Client: The target is a glyoxalase from Flavobacteriales, with this sequence: MTSKIELRENLNIEISESVTAEELFQNTVLRPVIKLQNDVFMTHFFHYLNNMKINWESFSSEKRNTFIENSFQKDNILKNTYIGMVIGMMDAEELQIYYKENKMFNKRIINMITERLKSQIVK

The starting minibinder is: SDQDEEDLKVMGKVQEILDNIEKVVAAAKRNGMTPAEGAQELMKELIADGTPRTLFAMEFNTKDAMETATPEERAALQAVLDDVQAKMAQ

The predicted pose of the binder on its target:
């Protein structure tokens, strides 16, 4: 059976960029998983837009940025869904590390997803 | 999920009201109501039963509708926005 780690692209991030244990986890686990899950994130977000009747096509780039930021800040169901899509791709050892600082890692996860969505669907 | 389907149903009704605000205003006048009263009456139960997700979307979509509204429509939409924001503050 293919391990979850084998599904991920090796991002080849230099060790000097991972100063703390938390930065190492972010660069070696969170970033690769978020990249892996990109199509799932995009599919879910457009489903969310349809459900909430957001007239996305009429929005300026600024309004699209604002909506993405506000939705992840104000909608805890949306936030927790995306966190689940990331942590569900961790193996058990990685998940144990995540839970030691999960509040901090959740903030980083949401920040990275927010920026990733903005770069792709705001234009 | 069952919540996603319910949210879609709720937001479908909300958006029909917002997209047709000019007709809502006209109907309010025919019934001796202000534009605000007419819009608030249609939105009342949708707001009261709103979830955090649908209330966030109602707030955003009402503000969006106001950008192209006539002064009379804007008054109706402002009243709806105030009600949504009051519910969100609870």

Consultant: All structures and binding effects here are a model's predictions, presumably sensible guesses but not measurements.

Client: The first design is R53V+F56H, on binder helix 3. R53 lies against target M52, D75 and I77, and F56 against target F67, N70, S71 and K74. What happens?

Consultant: Predicted binding is much weaker, and the model cannot place the binder reliably. Valine probably lacks arginine's reach, and histidine is more polar than phenylalanine, but this pair cannot separate their effects.

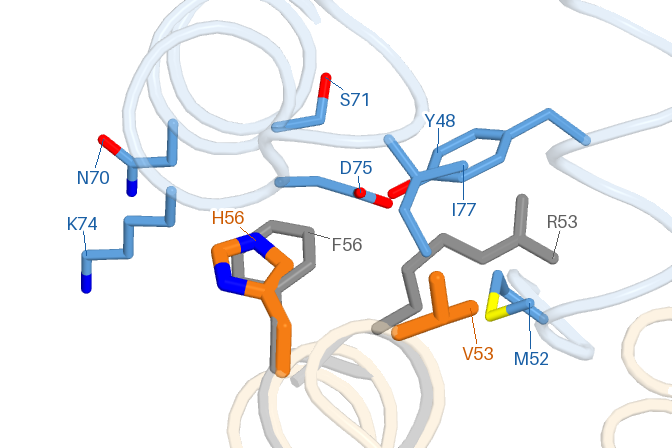
R53V+F56H laid onto the earlier pose near target M52, K74, D75 and I77, with old side chains gray, new ones orange and target residues blue. The close-ups each come from a single predicted structure, whose polar contacts are dashed; the text goes by what most predictions agree on, which may be fewer bonds.

Client: Binder D64, also on helix 3, forms a salt bridge with target K63. What about D64M?

Consultant: It is predicted to impair binding severely, leaving no dependable arrangement of the two proteins. The likely cost is the charge pair, which neutral methionine cannot form.

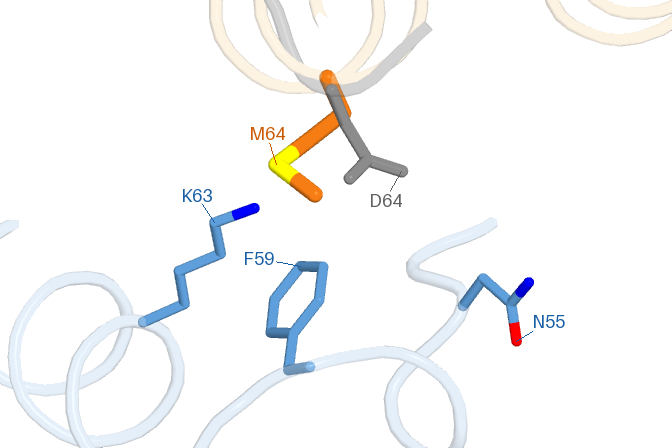
D64M beside target N55, F59 and K63.

Client: And F56S alone, replacing the ring that rests on target F67, N70, S71 and K74?

Consultant: By the model, this design is far less likely to bind, and its position is uncertain. Small, polar serine presumably leaves that stretch of target helix uncovered.

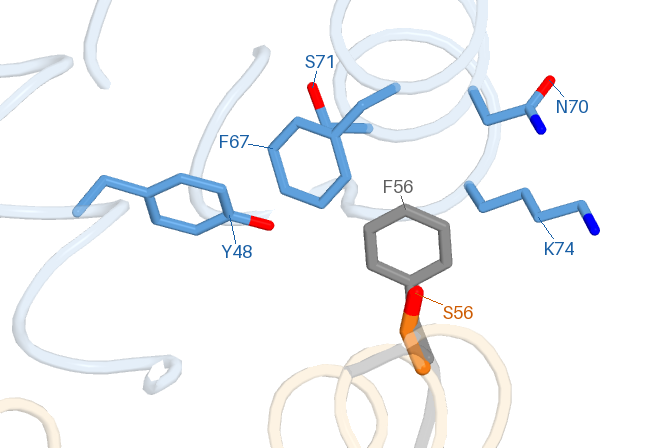
F56S laid onto the earlier pose, with target Y48, F67, N70, S71 and K74.

Client: How does F56W fare against that same patch?

Consultant: Predicted binding is stronger, and this becomes the working design. W56 keeps the old contacts and adds a hydrogen bond to target Y48. Tryptophan seems to suit the site because it offers both a broad aromatic face and a ring NH that can donate a hydrogen bond.

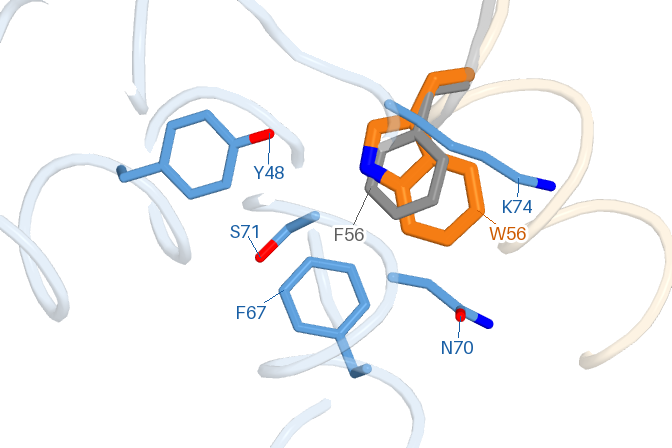
F56W among target Y48, F67, N70, S71 and K74.

Client: One helical turn along, binder F60 touches target F59, K63 and F67. What does F60L do?

Consultant: It sharply weakens predicted binding, and no trustworthy complex emerges. Leucine is still hydrophobic, so the two target phenylalanines may need a larger, flatter partner.

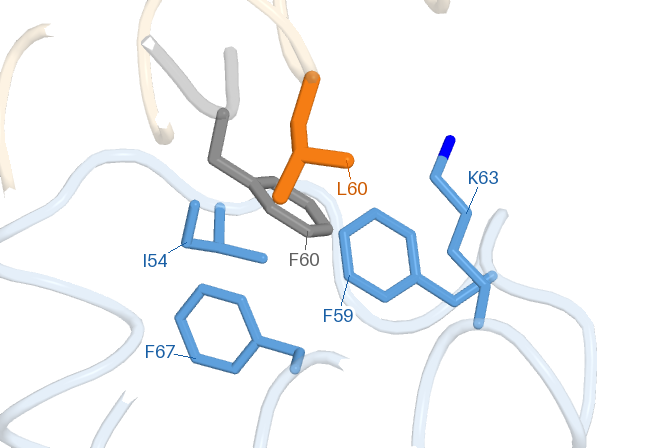
F60L near target I54, F59, K63 and F67.

Client: Next is A57R+N61V on helix 3. A57 touches target M52, while N61 hydrogen-bonds to the backbone of target M52 and K53.

Consultant: The model finds binding much less likely and cannot settle on a placement. Arginine may crowd the space beside M52, and valine's side chain cannot make hydrogen bonds. Either could be responsible.

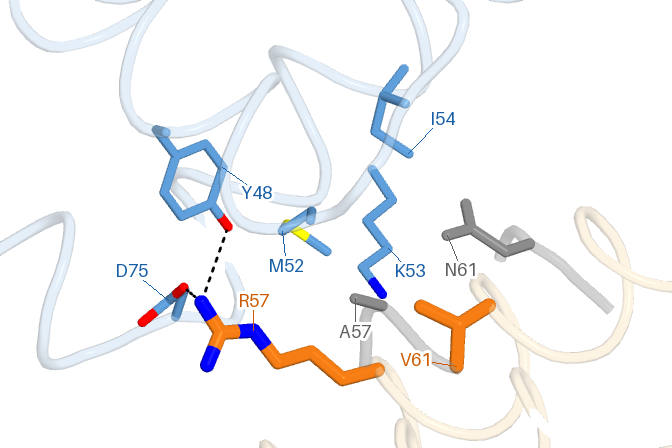
A57R+N61V with target Y48, M52, K53, I54 and D75.

Client: What about A57V+N61H, at those same positions facing target M52 and K53?

Consultant: This pair is predicted to improve binding, and it joins F56W in the working design. V57 still touches target M52. H61 keeps the backbone bond to M52, gives up the one to K53 and meets target I54. Elsewhere, binder F60 gains contact with I54, binder L8 reaches target K53, and binder Q15 bonds to that lysine's backbone. A closer fit around this target loop is plausible, though neither mutation can be credited alone.

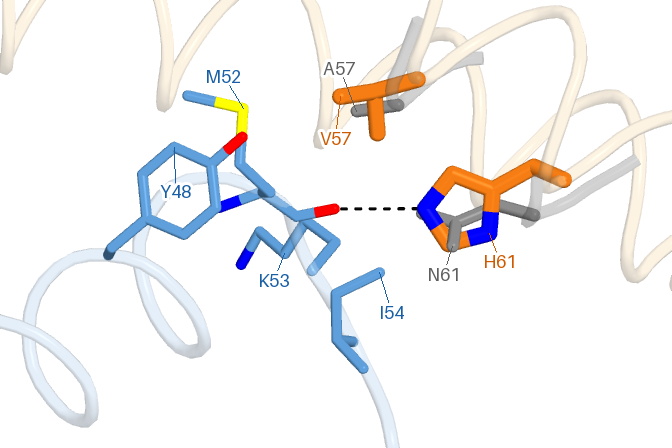
A57V+N61H beside target Y48, M52, K53 and I54.

Client: Binder D64 still has its salt bridge to target K63. How does D64I compare?

Consultant: Modelled binding is weaker, so D64 stays. Isoleucine touches the lysine without pairing with its charge, and binder W56 loses its bond to target Y48. As with methionine, hydrophobic contact seems a poor substitute for the salt bridge.

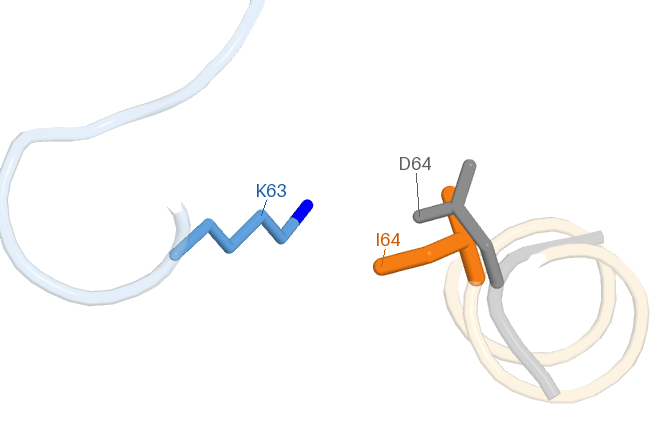
D64I next to target K63.

Client: Consider L8I+V57E. L8, on binder helix 1, contacts target N51 and K53, and V57 contacts target M52.

Consultant: Predicted binding drops steeply, with no clear docking position. Putting glutamate's charge against methionine may be costly, but a contribution from L8I cannot be excluded.

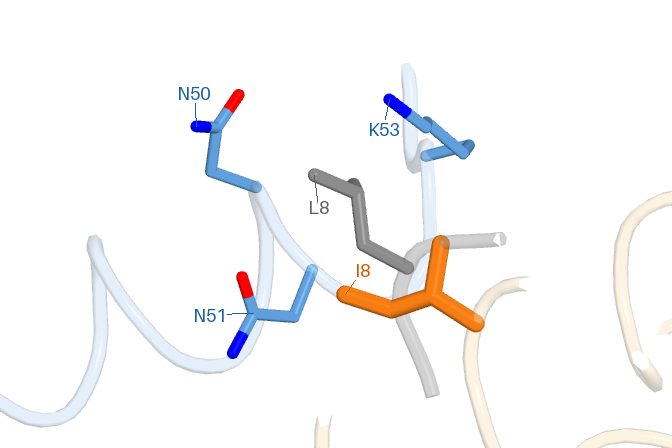
The L8I mutation near target N50, N51 and K53.

Client: W56F would restore the starting residue. W56 currently bonds to target Y48 and covers target F67, N70, S71 and K74. What follows?

Consultant: The reversal is predicted to impair binding greatly. Phenylalanine covers the same patch but loses the Y48 bond, and binder Q15 loses its bond to the target K53 backbone. This supports the inference that tryptophan's ring NH matters, although its size may help too.

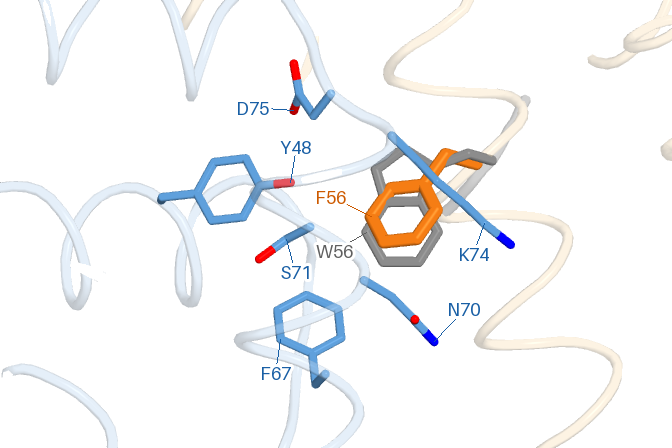
W56F among target Y48, F67, N70, S71 and K74.

Client: What about R53V by itself? Binder R53 now lies along target Y48, M52, D75 and I77, with a salt bridge to D75.

Consultant: That design is much less likely to bind, by the model, which offers no reliable interface. Short, neutral valine probably sacrifices both the extended contact and the charge pair. Here the mutation is damaging even without F56H.

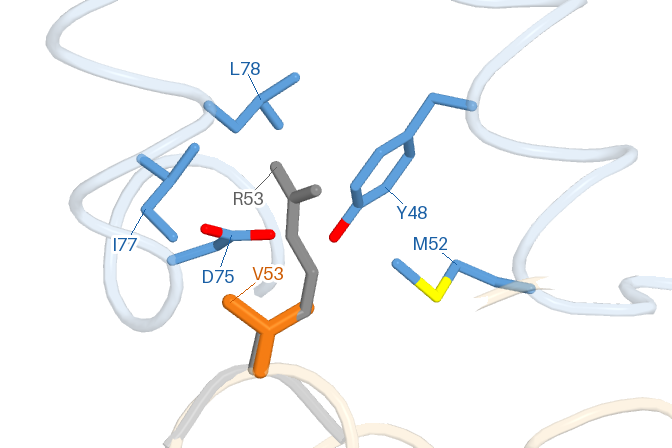
R53V facing target Y48, M52, D75, I77 and L78.

Client: Binder F60 now sits against target I54, F59 and F67. How does F60D do?

Consultant: Expected binding is far weaker, and the binder's placement is unresolved. Aspartate removes the ring and brings a charge to a hydrophobic cluster, where shedding its water would presumably be expensive.

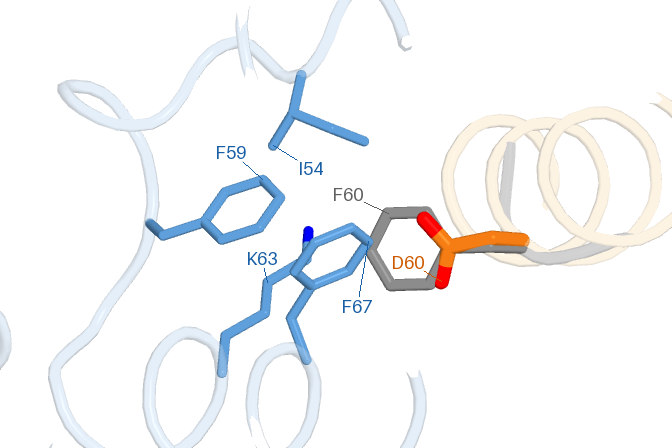
F60D overlaid on the earlier pose, with target I54, F59, K63 and F67.

Client: And F60E+H61W? Besides that ring, it replaces the histidine that bonds to the target M52 backbone and touches target I54.

Consultant: The model predicts a large loss of binding and gives no credible complex. Glutamate probably shares aspartate's problem. Tryptophan might also be too bulky at 61, but its own effect is unknown.

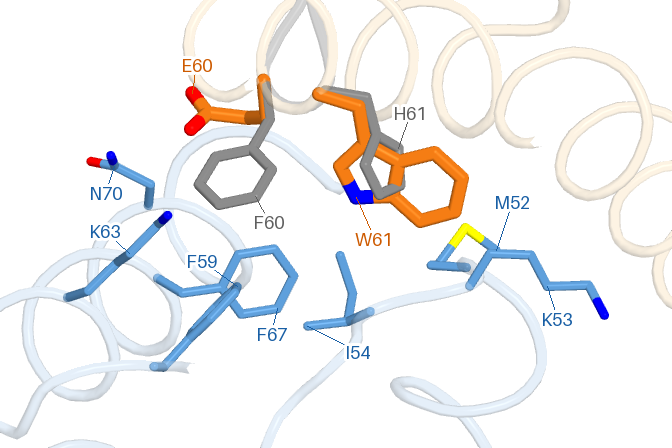
F60E+H61W overlaid on the earlier pose near target M52, I54, F59 and F67.

Client: On binder helix 1, D7 touches target M52, and M11 touches target M52 and K53. What comes of D7F+M11F?

Consultant: Binding is predicted to be much weaker. F7 still meets M52, but F11 retains only K53. Three other binder contacts disappear: D4's hydrogen bond to target H47, L8's contact with target N51, and Q15's bond to the target K53 backbone. Binder M88 reaches target K74, but the binder's own K63 also approaches that like charge. The two rings may shift how the binder sits, with neither singled out.

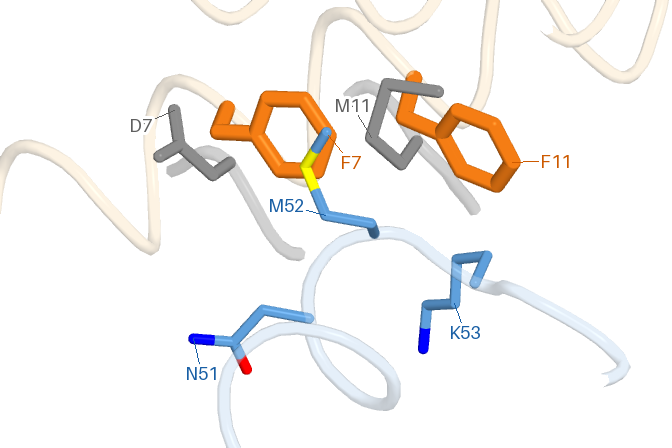
D7F+M11F beside target N51, M52 and K53.

Client: What about L8S, where the binder's leucine rests against target N51 and K53?

Consultant: By the model, it is more likely to bind, so the working design takes it on. S8 keeps the N51 contact and forms a hydrogen bond with K53. A small hydroxyl side chain probably suits these polar neighbors better than leucine does.

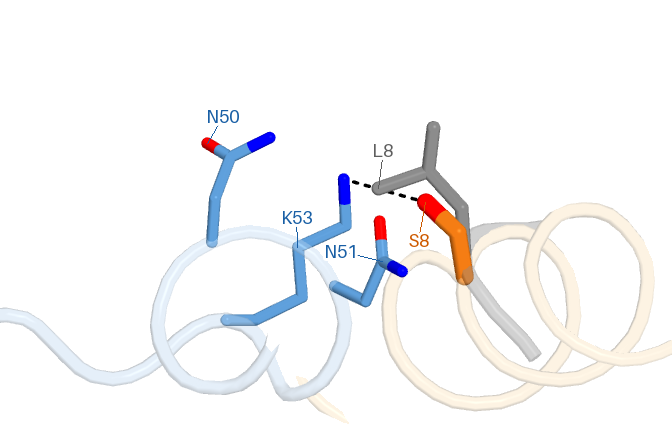
L8S with target N50, N51 and K53.

Client: Further along helix 1, Q15 touches target K53 and hydrogen-bonds to its backbone. What does Q15R do?

Consultant: It strengthens predicted binding and is carried forward. R15 makes the same contacts as glutamine, so they do not explain the gain.

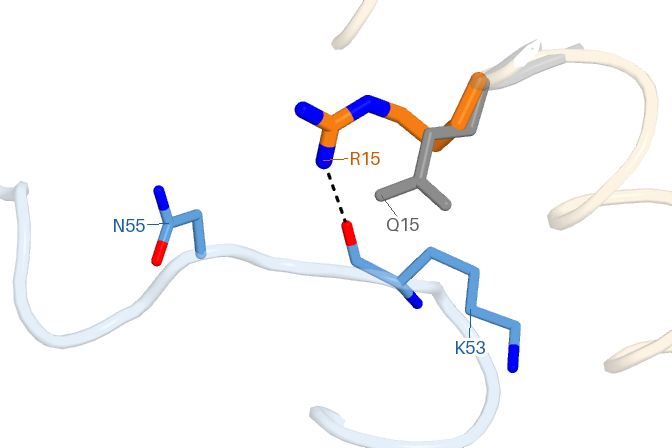
Q15R near target K53 and N55.

Client: Which design comes out best overall?

Consultant: The one carrying L8S+Q15R+F56W+A57V+N61H. Its predicted binding is far stronger than the starting design's, and its interface is modelled with confidence. Its sequence is: SDQDEEDSKVMGKVREILDNIEKVVAAAKRNGMTPAEGAQELMKELIADGTPRTLWVMEFHTKDAMETATPEERAALQAVLDDVQAKMAQ

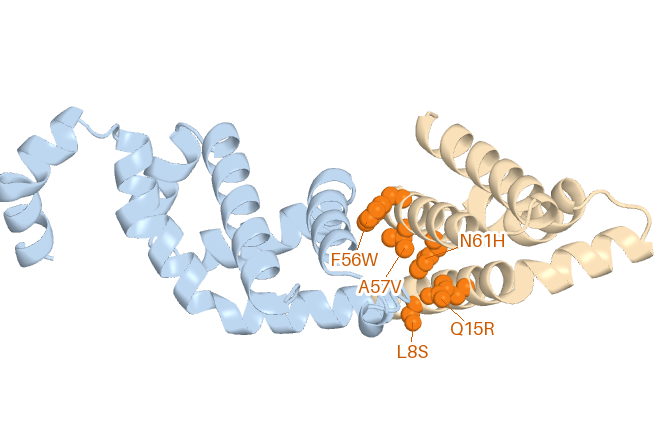
The whole final complex, with the target pale blue, the binder pale orange and side chains that differ from the start as orange spheres.

Client: So what does this target want from a binder?

Consultant: The predictions favor an aromatic center on binder helix 3, flanked by complementary charges. Tryptophan at 56 covers the target helix from F67 to K74 and bonds to target Y48, while phenylalanine at 60 meets target I54, F59 and F67. On one side, binder R53 pairs with target D75. On the other, binder D64 and E67 pair with target K63, though no design varies E67. Valine at 57 and histidine at 61 are favored together around target M52 and I54.

On binder helix 1, the model prefers serine at 8 and arginine at 15, both hydrogen-bonding to target K53, with D7 and M11 kept against target M52.

The predictions argue against shrinking binder residues 53, 56 or 60, putting an acid at 60, or trading the acid at 64 for a hydrophobic side chain. Charges at 57 and phenylalanines at 7 and 11 also look unfavorable, but that evidence comes only from paired mutations.